Interviewer: A phenylalanine sits in a loop just ahead of a strand in our target, the tRNA threonylcarbamoyladenosine biosynthesis protein TsaE from Actinomycetota.

The target sequence is: MAATMHTKGFSATMGCGRALAPLLAAGDVLLLSGDLGAGKTQLTKGIAEGLGVVEPITSPTFNILLVHEGRIPLYHFDLYRLDHAAQLEDLDYWATIEADGVAVVEWGDRFAEARPLDGIAVTLTIEGDDERCISLEPLGERGRELAEAWALACRGLEGVG

The starting 63-residue minibinder is: MRRRELKGKVILKITDDGSRALLTDPDGNKYYFNLDKEEEERKAKKLLKEFDADDIEIEYIKR

In silico complex, binder last:
């Protein structure tokens, strides 16, 4: 079942990311969609913080994949610059997302071929100056379990409705 | 640390027409450059200077 969360302020969006981090296991995939400024990087910062990543999380410019060490590895993809789905093979995309960590894939809706069997397609929508909507489309059984647990963990967080 | 797959190597994948490059550094980070753009070619060259030539493996691809 799809779920929706509403955040007010970047701190609330980051808080949702922090709440997700303890629920993540190796092989989990989050496909992030949304316009520039919708909060994809802020959500990723929250996830990284909750995983214990110590280096700063930034929006990639030339980066397609940044590898971060935390409780489990965090594979931060940004597919915006890719021209063709065949380039996913050049990146070892599938081997990476199926390995020992969690993948957060910005612009994850850019290619249908990037869509995993299990995971969450997350859409961030701008609803106001600092208001965002986080919509969860679970993919497969693990995705449904994770999305439900995430939505529950976010209930009661400051700025989340 | 997730560097053991690369063992200090840099993998540089270049399209056969020379227009695009994908660089994988020893930490597994991946960078994509459009070499038709002067700014991107300059940044790619600057990044490659951080590595010994003996550590750079070049692979040519058709994409």
């Amino acid at each position: 079942m799809a779920a929706t969360m509403h955040t007010k302020g970047f701190s609330a969006t980051m808080g949702c990311g922090r709440a997700l981090a303890p629920l993540l296991a190796a092989g989990d995939v989050l496909l992030l969609s949304g316009d520039l400024g919708a909060g994809k990087t802020q959500l990723t910062k929250g996830i990284a913080e909750g995983l214990g990543v110590v280096e700063p999380i930034t929006s990639p410019t030339f980066n397609i994949l940044l590898v971060h060490e935390g409780r489990i590895p965090l594979y931060h993809f940004d597919l915006y610059r890719l021209d063709h789905a065949a380039q996913l093979e050049d990146l070892d995309y599938w081997a990476t997302i199926e390995a020992d960590g969690v993948a957060v894939v910005e612009w994850g809706d850019r290619f249908a071929e990037a869509r995993p069997l299990d995971g969450i397609a997350v859409t961030l929508t701008i609803e106001g100056d600092d208001e965002r909507c986080i919509s969860l489309e679970p993919l497969g059984e693990r995705g449904r379990e994770l999305a439900e647990a995430w939505a529950l963990a976010c209930r009661g967080l400051e700025g989340v409705g | 640390m997730r560097r053991r797959e690369l063992k200090g190597k840099v993998i540089l994948k270049i399209t056969d027409d020379g227009s695009r490059a994908l660089l994988t550094d020893p930490d597994g980070n991946k960078y994509y450059f459009n070499l038709d753009k002067e700014e991107e070619e300059r940044k790619a060259k600057k990044l490659l200077k951080e590595f010994d030539a003996d550590d750079i493996e070049i692979e040519y691809i058709k994409r």

What kind of evidence do we have?

Designer: Every structure and outcome here is computed, with no measured affinity behind it. That phenylalanine is the target's F62. Each trial makes substitutions in the binder and is compared with the baseline, the best design so far.

Interviewer: The starting design has no dependable placement, so no contacts to assign. What happens to binding with R to F at position 2 in a loop, Y to H at 32 in the third strand, and E to Q at 40 in the helix?

Designer: It probably deteriorates. The placement remains uncertain, so contacts offer no explanation. The starting design stays.

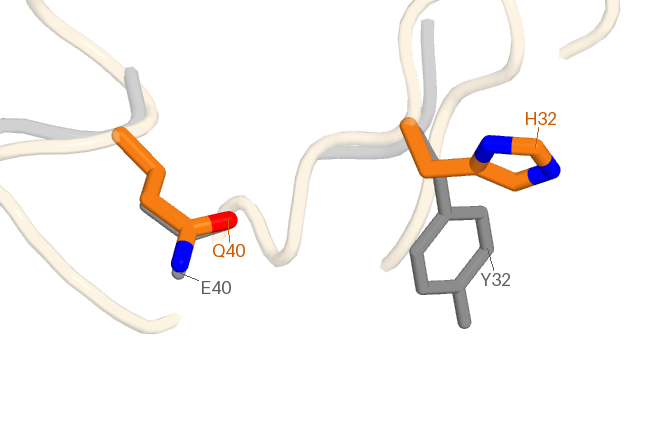
Y to H at 32 and E to Q at 40, with old side chains gray and new ones orange; target residues, blue in the close-ups, are too distant to appear here. Each close-up shows one of several predicted models, with close polar atoms joined by dashes; a bond that most other predictions lack is treated as absent in the text.

Interviewer: Would I regret ordering Y to L at position 32 alone?

Designer: No, predicted binding improves, and this becomes the baseline. A defined complex appears, with L32 against the target's I64 and R81 and its backbone hydrogen-bonded to F62 and R81. The smaller, flexible side chain may let the strand come close enough to make those bonds.

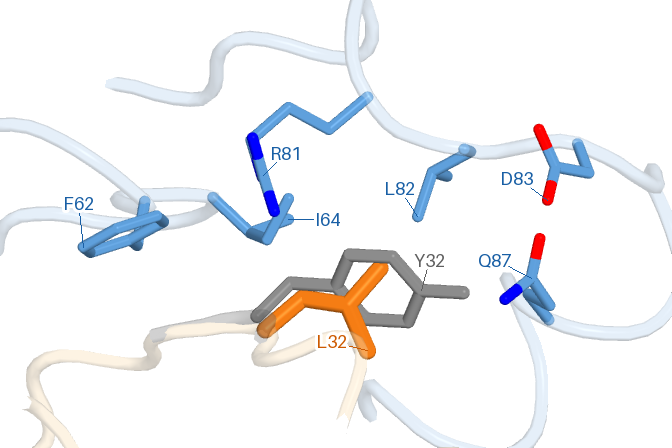
Y to L at 32, with target F62, I64 and R81.

Interviewer: Take L to Y at position 32, beside target I64 and R81, with E to K at 5 and K to E at 46, neither in steady contact. Can that variant out-bind the baseline?

Designer: No, it is predicted to fall far short, with no reliable placement. The returning tyrosine is the natural suspect, although the other substitutions could contribute.

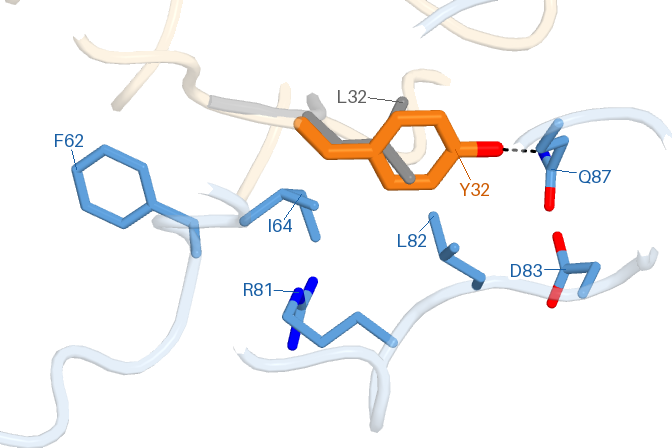
L to Y at 32, with target F62, I64 and R81.

Interviewer: The binder's L22, in the second strand, rests against target D90 and L91. Which way would binding move with L to A at position 22?

Designer: Sharply downward, most likely. The complex loses definition. Alanine is probably too short to cover the greasy side chain of L91.

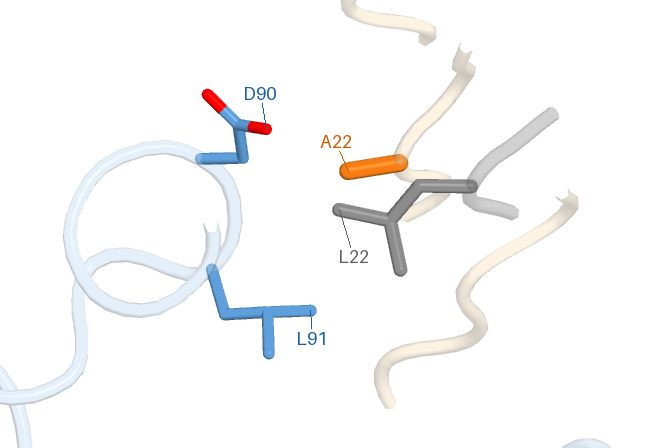
L to A at 22, with target D90 and L91.

Interviewer: Is L to K at position 22, facing the same pair, expected to enhance or reduce affinity?

Designer: It is expected to reduce it greatly, again leaving the placement uncertain. Lysine might seem a partner for D90, but both results suggest that this spot needs nonpolar bulk.

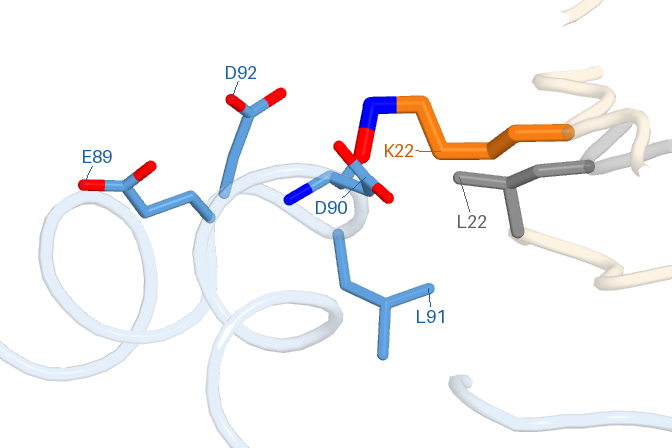
L to K at 22, with target E89, D90, L91 and D92.

Interviewer: The binder's Y31, in the third strand, touches target F62, N63 and L66, while its R63 has no steady partner. Is Y to L at position 31 with R to K at 63 a predicted improvement?

Designer: No, roughly equal, so the baseline stays. L31 keeps F62 and N63 but loses L66. A ring appears not to be essential here.

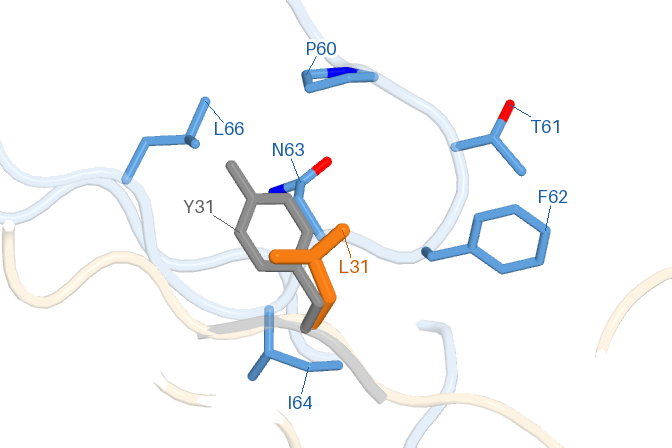
Y to L at 31, with target F62, N63 and L66.

Interviewer: What happens with L to F at position 32, where leucine meets target I64 and R81?

Designer: Binding probably deteriorates, and no clear complex forms. Phenylalanine lacks tyrosine's hydroxyl, so the rigid ring itself seems to be the difficulty.

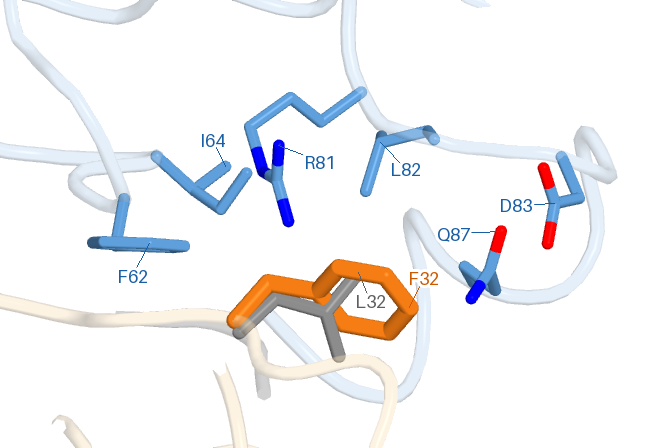
L to F at 32, with target F62, I64 and R81.

Interviewer: The binder's G28 grazes target L65 and V67, L32 lies against I64 and R81, and E40 touches F62 and forms a salt bridge with R81. Would I regret G to L at position 28, L to W at 32 and E to R at 40?

Designer: Probably, as predicted binding gets much worse and the placement becomes unreliable. Two substitutions add bulk near the target, and the third sets a positive charge opposite R81. Any of them could be responsible.

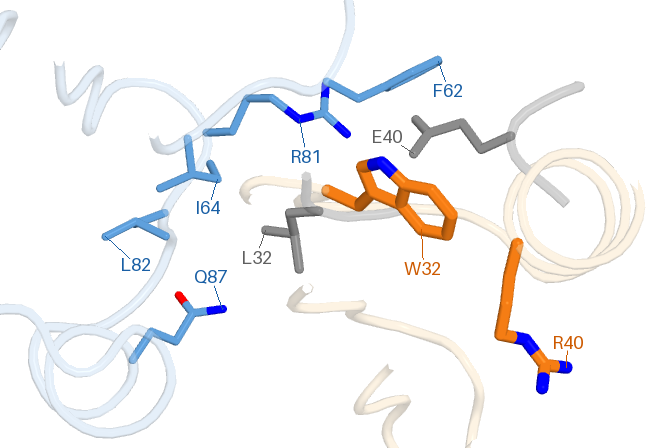
L to W at 32 and E to R at 40, overlaid on the baseline's pose, with target F62, I64 and R81.

Interviewer: The binder's E5 and E39 have no steady contacts, and K43 touches target F62. Can E to K at position 5, E to Y at 39 and K to E at 43 out-bind the baseline?

Designer: Yes, in the prediction they can, and all three carry forward. Y39 and E43 both meet F62 from the helix, while K5 stays unengaged and the binder's I61 loses contact with target D90. Fuller burial of F62 is a plausible reason, though no substitution is isolated.

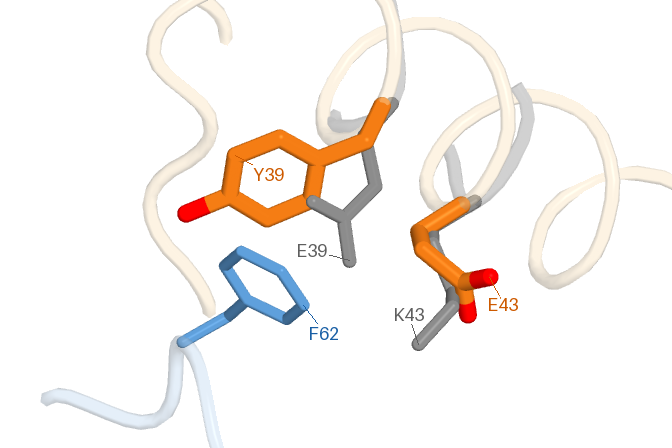
K to E at 43 and E to Y at 39, with target F62.

Interviewer: In the third strand, N29 touches target L66 and hydrogen-bonds to the backbone of V67. In the helix, E43 touches F62. Where would binding go with N to M at position 29 and E to F at 43?

Designer: Far downward, most likely, with no dependable pose. Methionine cannot replace asparagine's hydrogen bond, and phenylalanine may crowd F62. Their effects can't be separated.

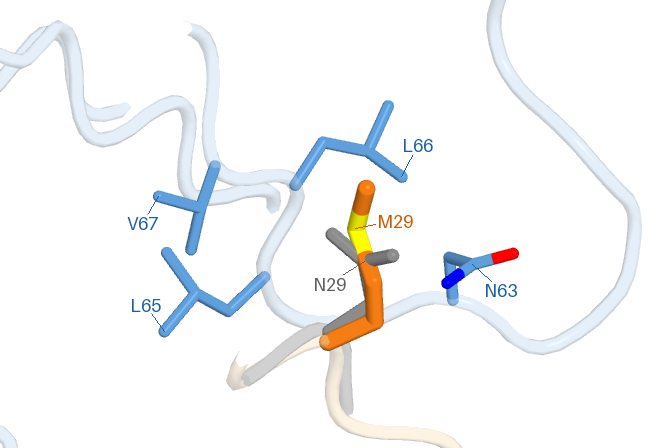
N to M at 29, with target L65, L66 and V67.

Interviewer: Is E to M at position 40, where glutamate touches target F62 and pairs with R81, expected to enhance or reduce affinity?

Designer: A large reduction is expected, and the placement turns uncertain. Methionine could lie against a ring, but offers R81 no charge, which suggests that the polar pairing matters.

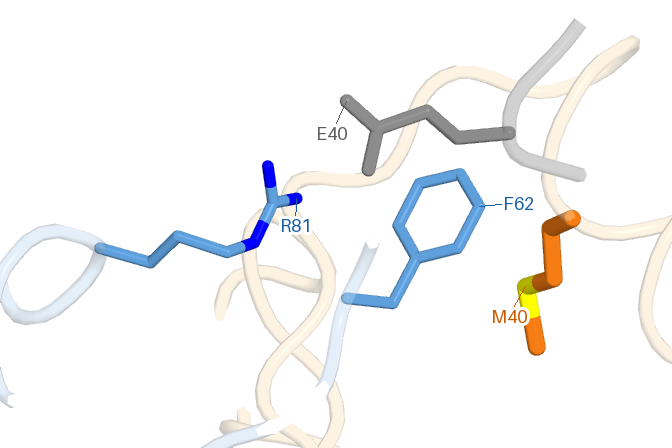
E to M at 40, overlaid on the baseline's pose, with target F62 and R81.

Interviewer: The binder's Y31 now touches target F62 and N63. Is Y to F at position 31 predicted to be an improvement?

Designer: Yes, and it becomes the baseline. F31 keeps both contacts and reaches L66. Dropping the hydroxyl may suit these largely nonpolar neighbors, while the ring reaches farther than leucine does.

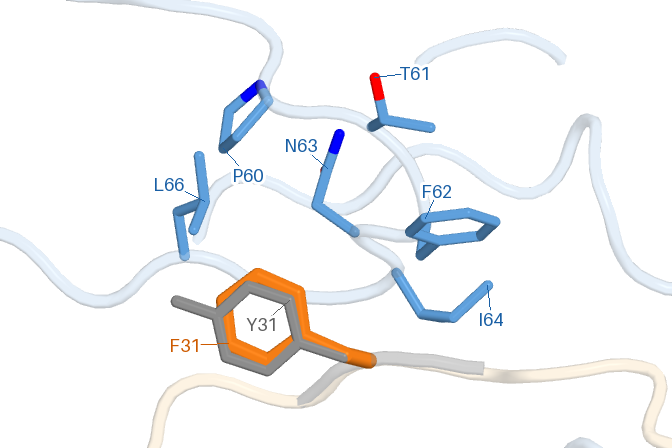
Y to F at 31, with target F62, N63 and L66.

Interviewer: The binder's K30 pairs backbone to backbone with target I64 and L65 and touches L65 and L91. Its L47, in the helix, has no steady partner. What happens with K to I at position 30 and L to M at 47?

Designer: Binding probably improves, and both join the baseline. I30 keeps those interactions and adds side-chain contact with I64, while M47 stays unengaged. Elsewhere, the binder's R20 gains a salt bridge to target D83, and its R63 leaves target A86. Isoleucine favors strands and suits this greasy patch, but the credit may be shared.

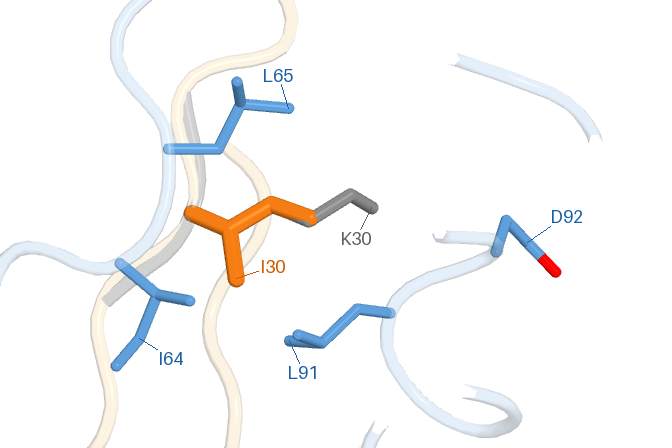
K to I at 30, with target I64, L65 and L91.

Interviewer: Would I regret G to I at position 28, where glycine only brushes target L65 and V67?

Designer: Probably. Predicted binding gets much worse, with no settled placement. There may be no room for a large side chain, or the strand may need a backbone shape that glycine adopts more easily.

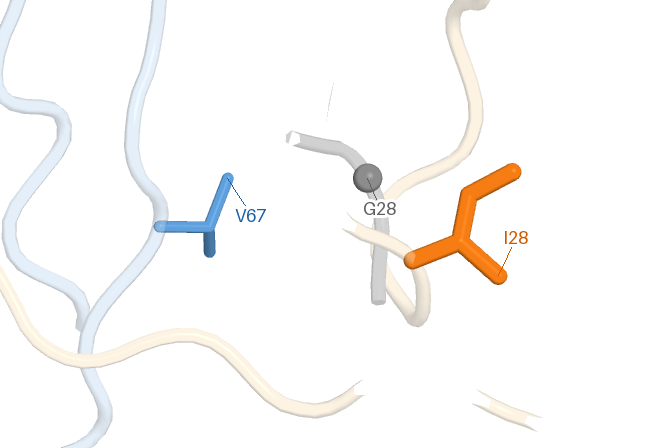
G to I at 28, overlaid on the baseline's pose, with target V67.

Interviewer: The binder's F33, in the third strand, leans on target F62. Can F to V at position 33 out-bind the baseline?

Designer: No, the model has it falling far short. V33 makes no steady contact and the binder shifts. Its F31 and Y39 leave F62, and L32 loses its backbone bond to R81, while R3 picks up target Y75 and T96. The large ring apparently holds the arrangement around F62 together.

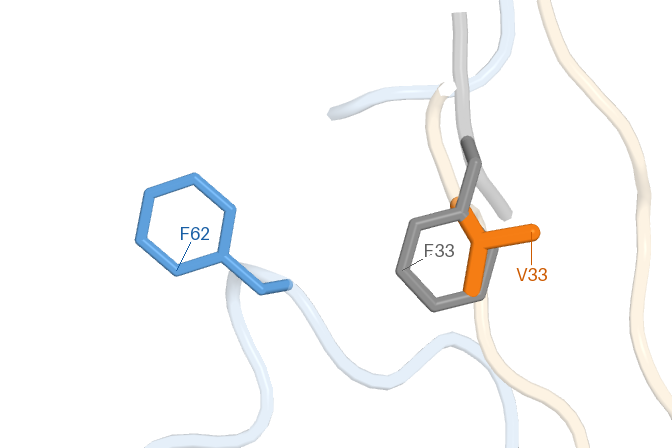
F to V at 33, with target F62.

Interviewer: Which way would binding move with E to Q at position 40 alone, changing the residue that touches target F62 and bridges to R81?

Designer: Downward, most likely. Q40 keeps F62 and hydrogen-bonds to R81, which also gains contact with the binder's L32. A neutral bond seems only a partial replacement for the salt bridge, consistent with methionine's larger loss.

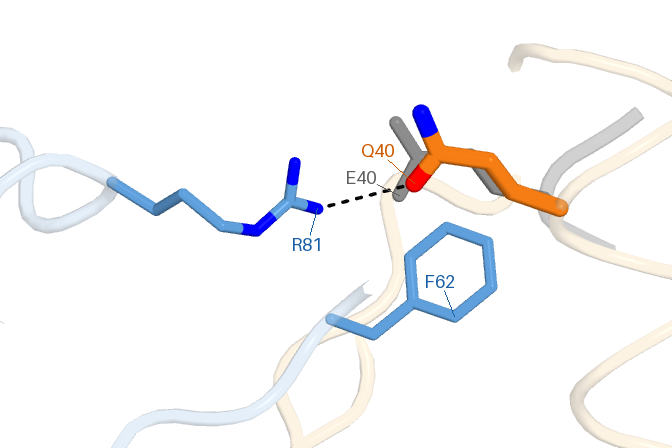
E to Q at 40, with target F62 and R81.

Interviewer: The binder's L22 touches target D90 and L91, while R4 and K37, in loops, have no steady contacts. Should R to E at position 4, L to I at 22 and K to D at 37 enhance or reduce affinity?

Designer: They are expected to reduce it. I22 keeps L91 but loses D90, and the binder's first residues find target D100 and Y75. Isoleucine's earlier branch may fit less well, though the two charge reversals could also matter.

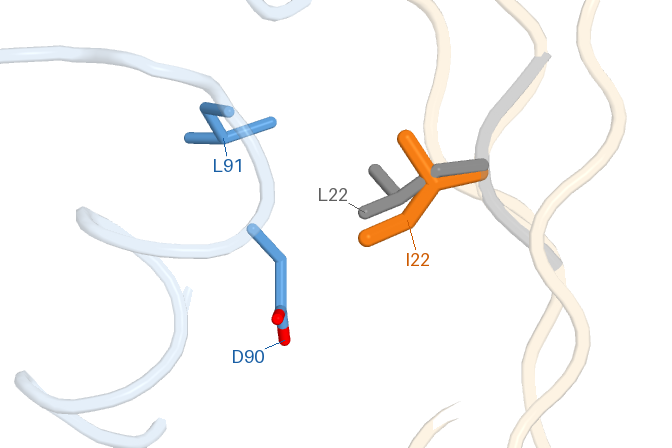
L to I at 22, with target D90 and L91.

Interviewer: Is N to Y at position 29 a predicted improvement, given that asparagine touches target L66 and bonds to the backbone of V67?

Designer: No, it is a large step backward. Y29 touches both residues but loses the hydrogen bond. Like the methionine variant, this suggests that nonpolar contact cannot replace that bond.

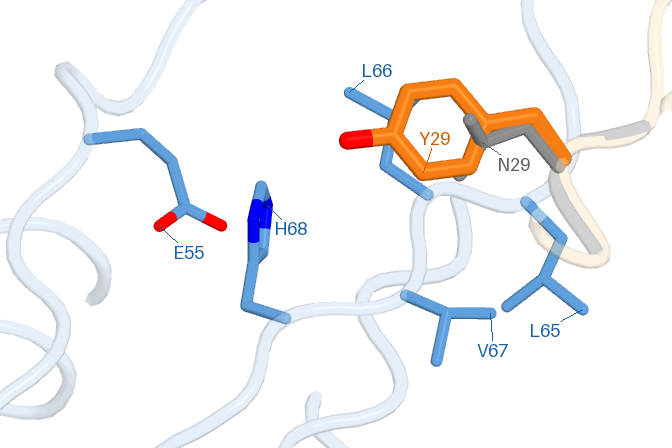
N to Y at 29, with target L66 and V67.

Interviewer: Which design comes out best overall?

Designer: The one carrying K5, I30, F31, L32, Y39, E43 and M47. It has a confidently modelled interface and is predicted to bind far better than the start.

Its sequence is: MRRRKLKGKVILKITDDGSRALLTDPDGNIFLFNLDKEYEEREAKKMLKEFDADDIEIEYIKR

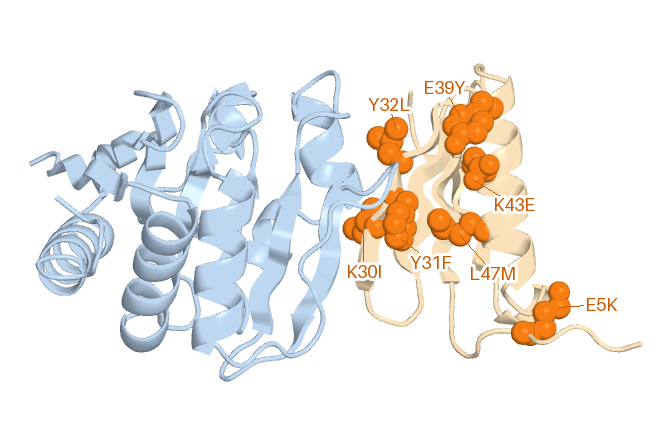
The final complex, with the target pale blue, the binder pale orange and side chains that differ from the start as orange spheres.

Interviewer: So what does this target want from a binder?

Designer: The predictions favor a strand that pairs with the target's backbone at F62, I64 and L65, with isoleucine at binder position 30 and leucine at 32. They favor surrounding F62 with the binder's F31, F33 and Y39, supported by E40 and E43. Position 40 needs a negative charge for target R81, position 29 an asparagine for the backbone of V67, and position 22 a leucine against D90 and L91. At the margins, the binder's R20 pairs with target D83, and its K13 and I61 meet D90, though none is tested directly.

The predictions argue against rings at 32, bulk at 28, shrinking 22 or 33, a charge at 22, and giving up the polar interactions at 29 or 40.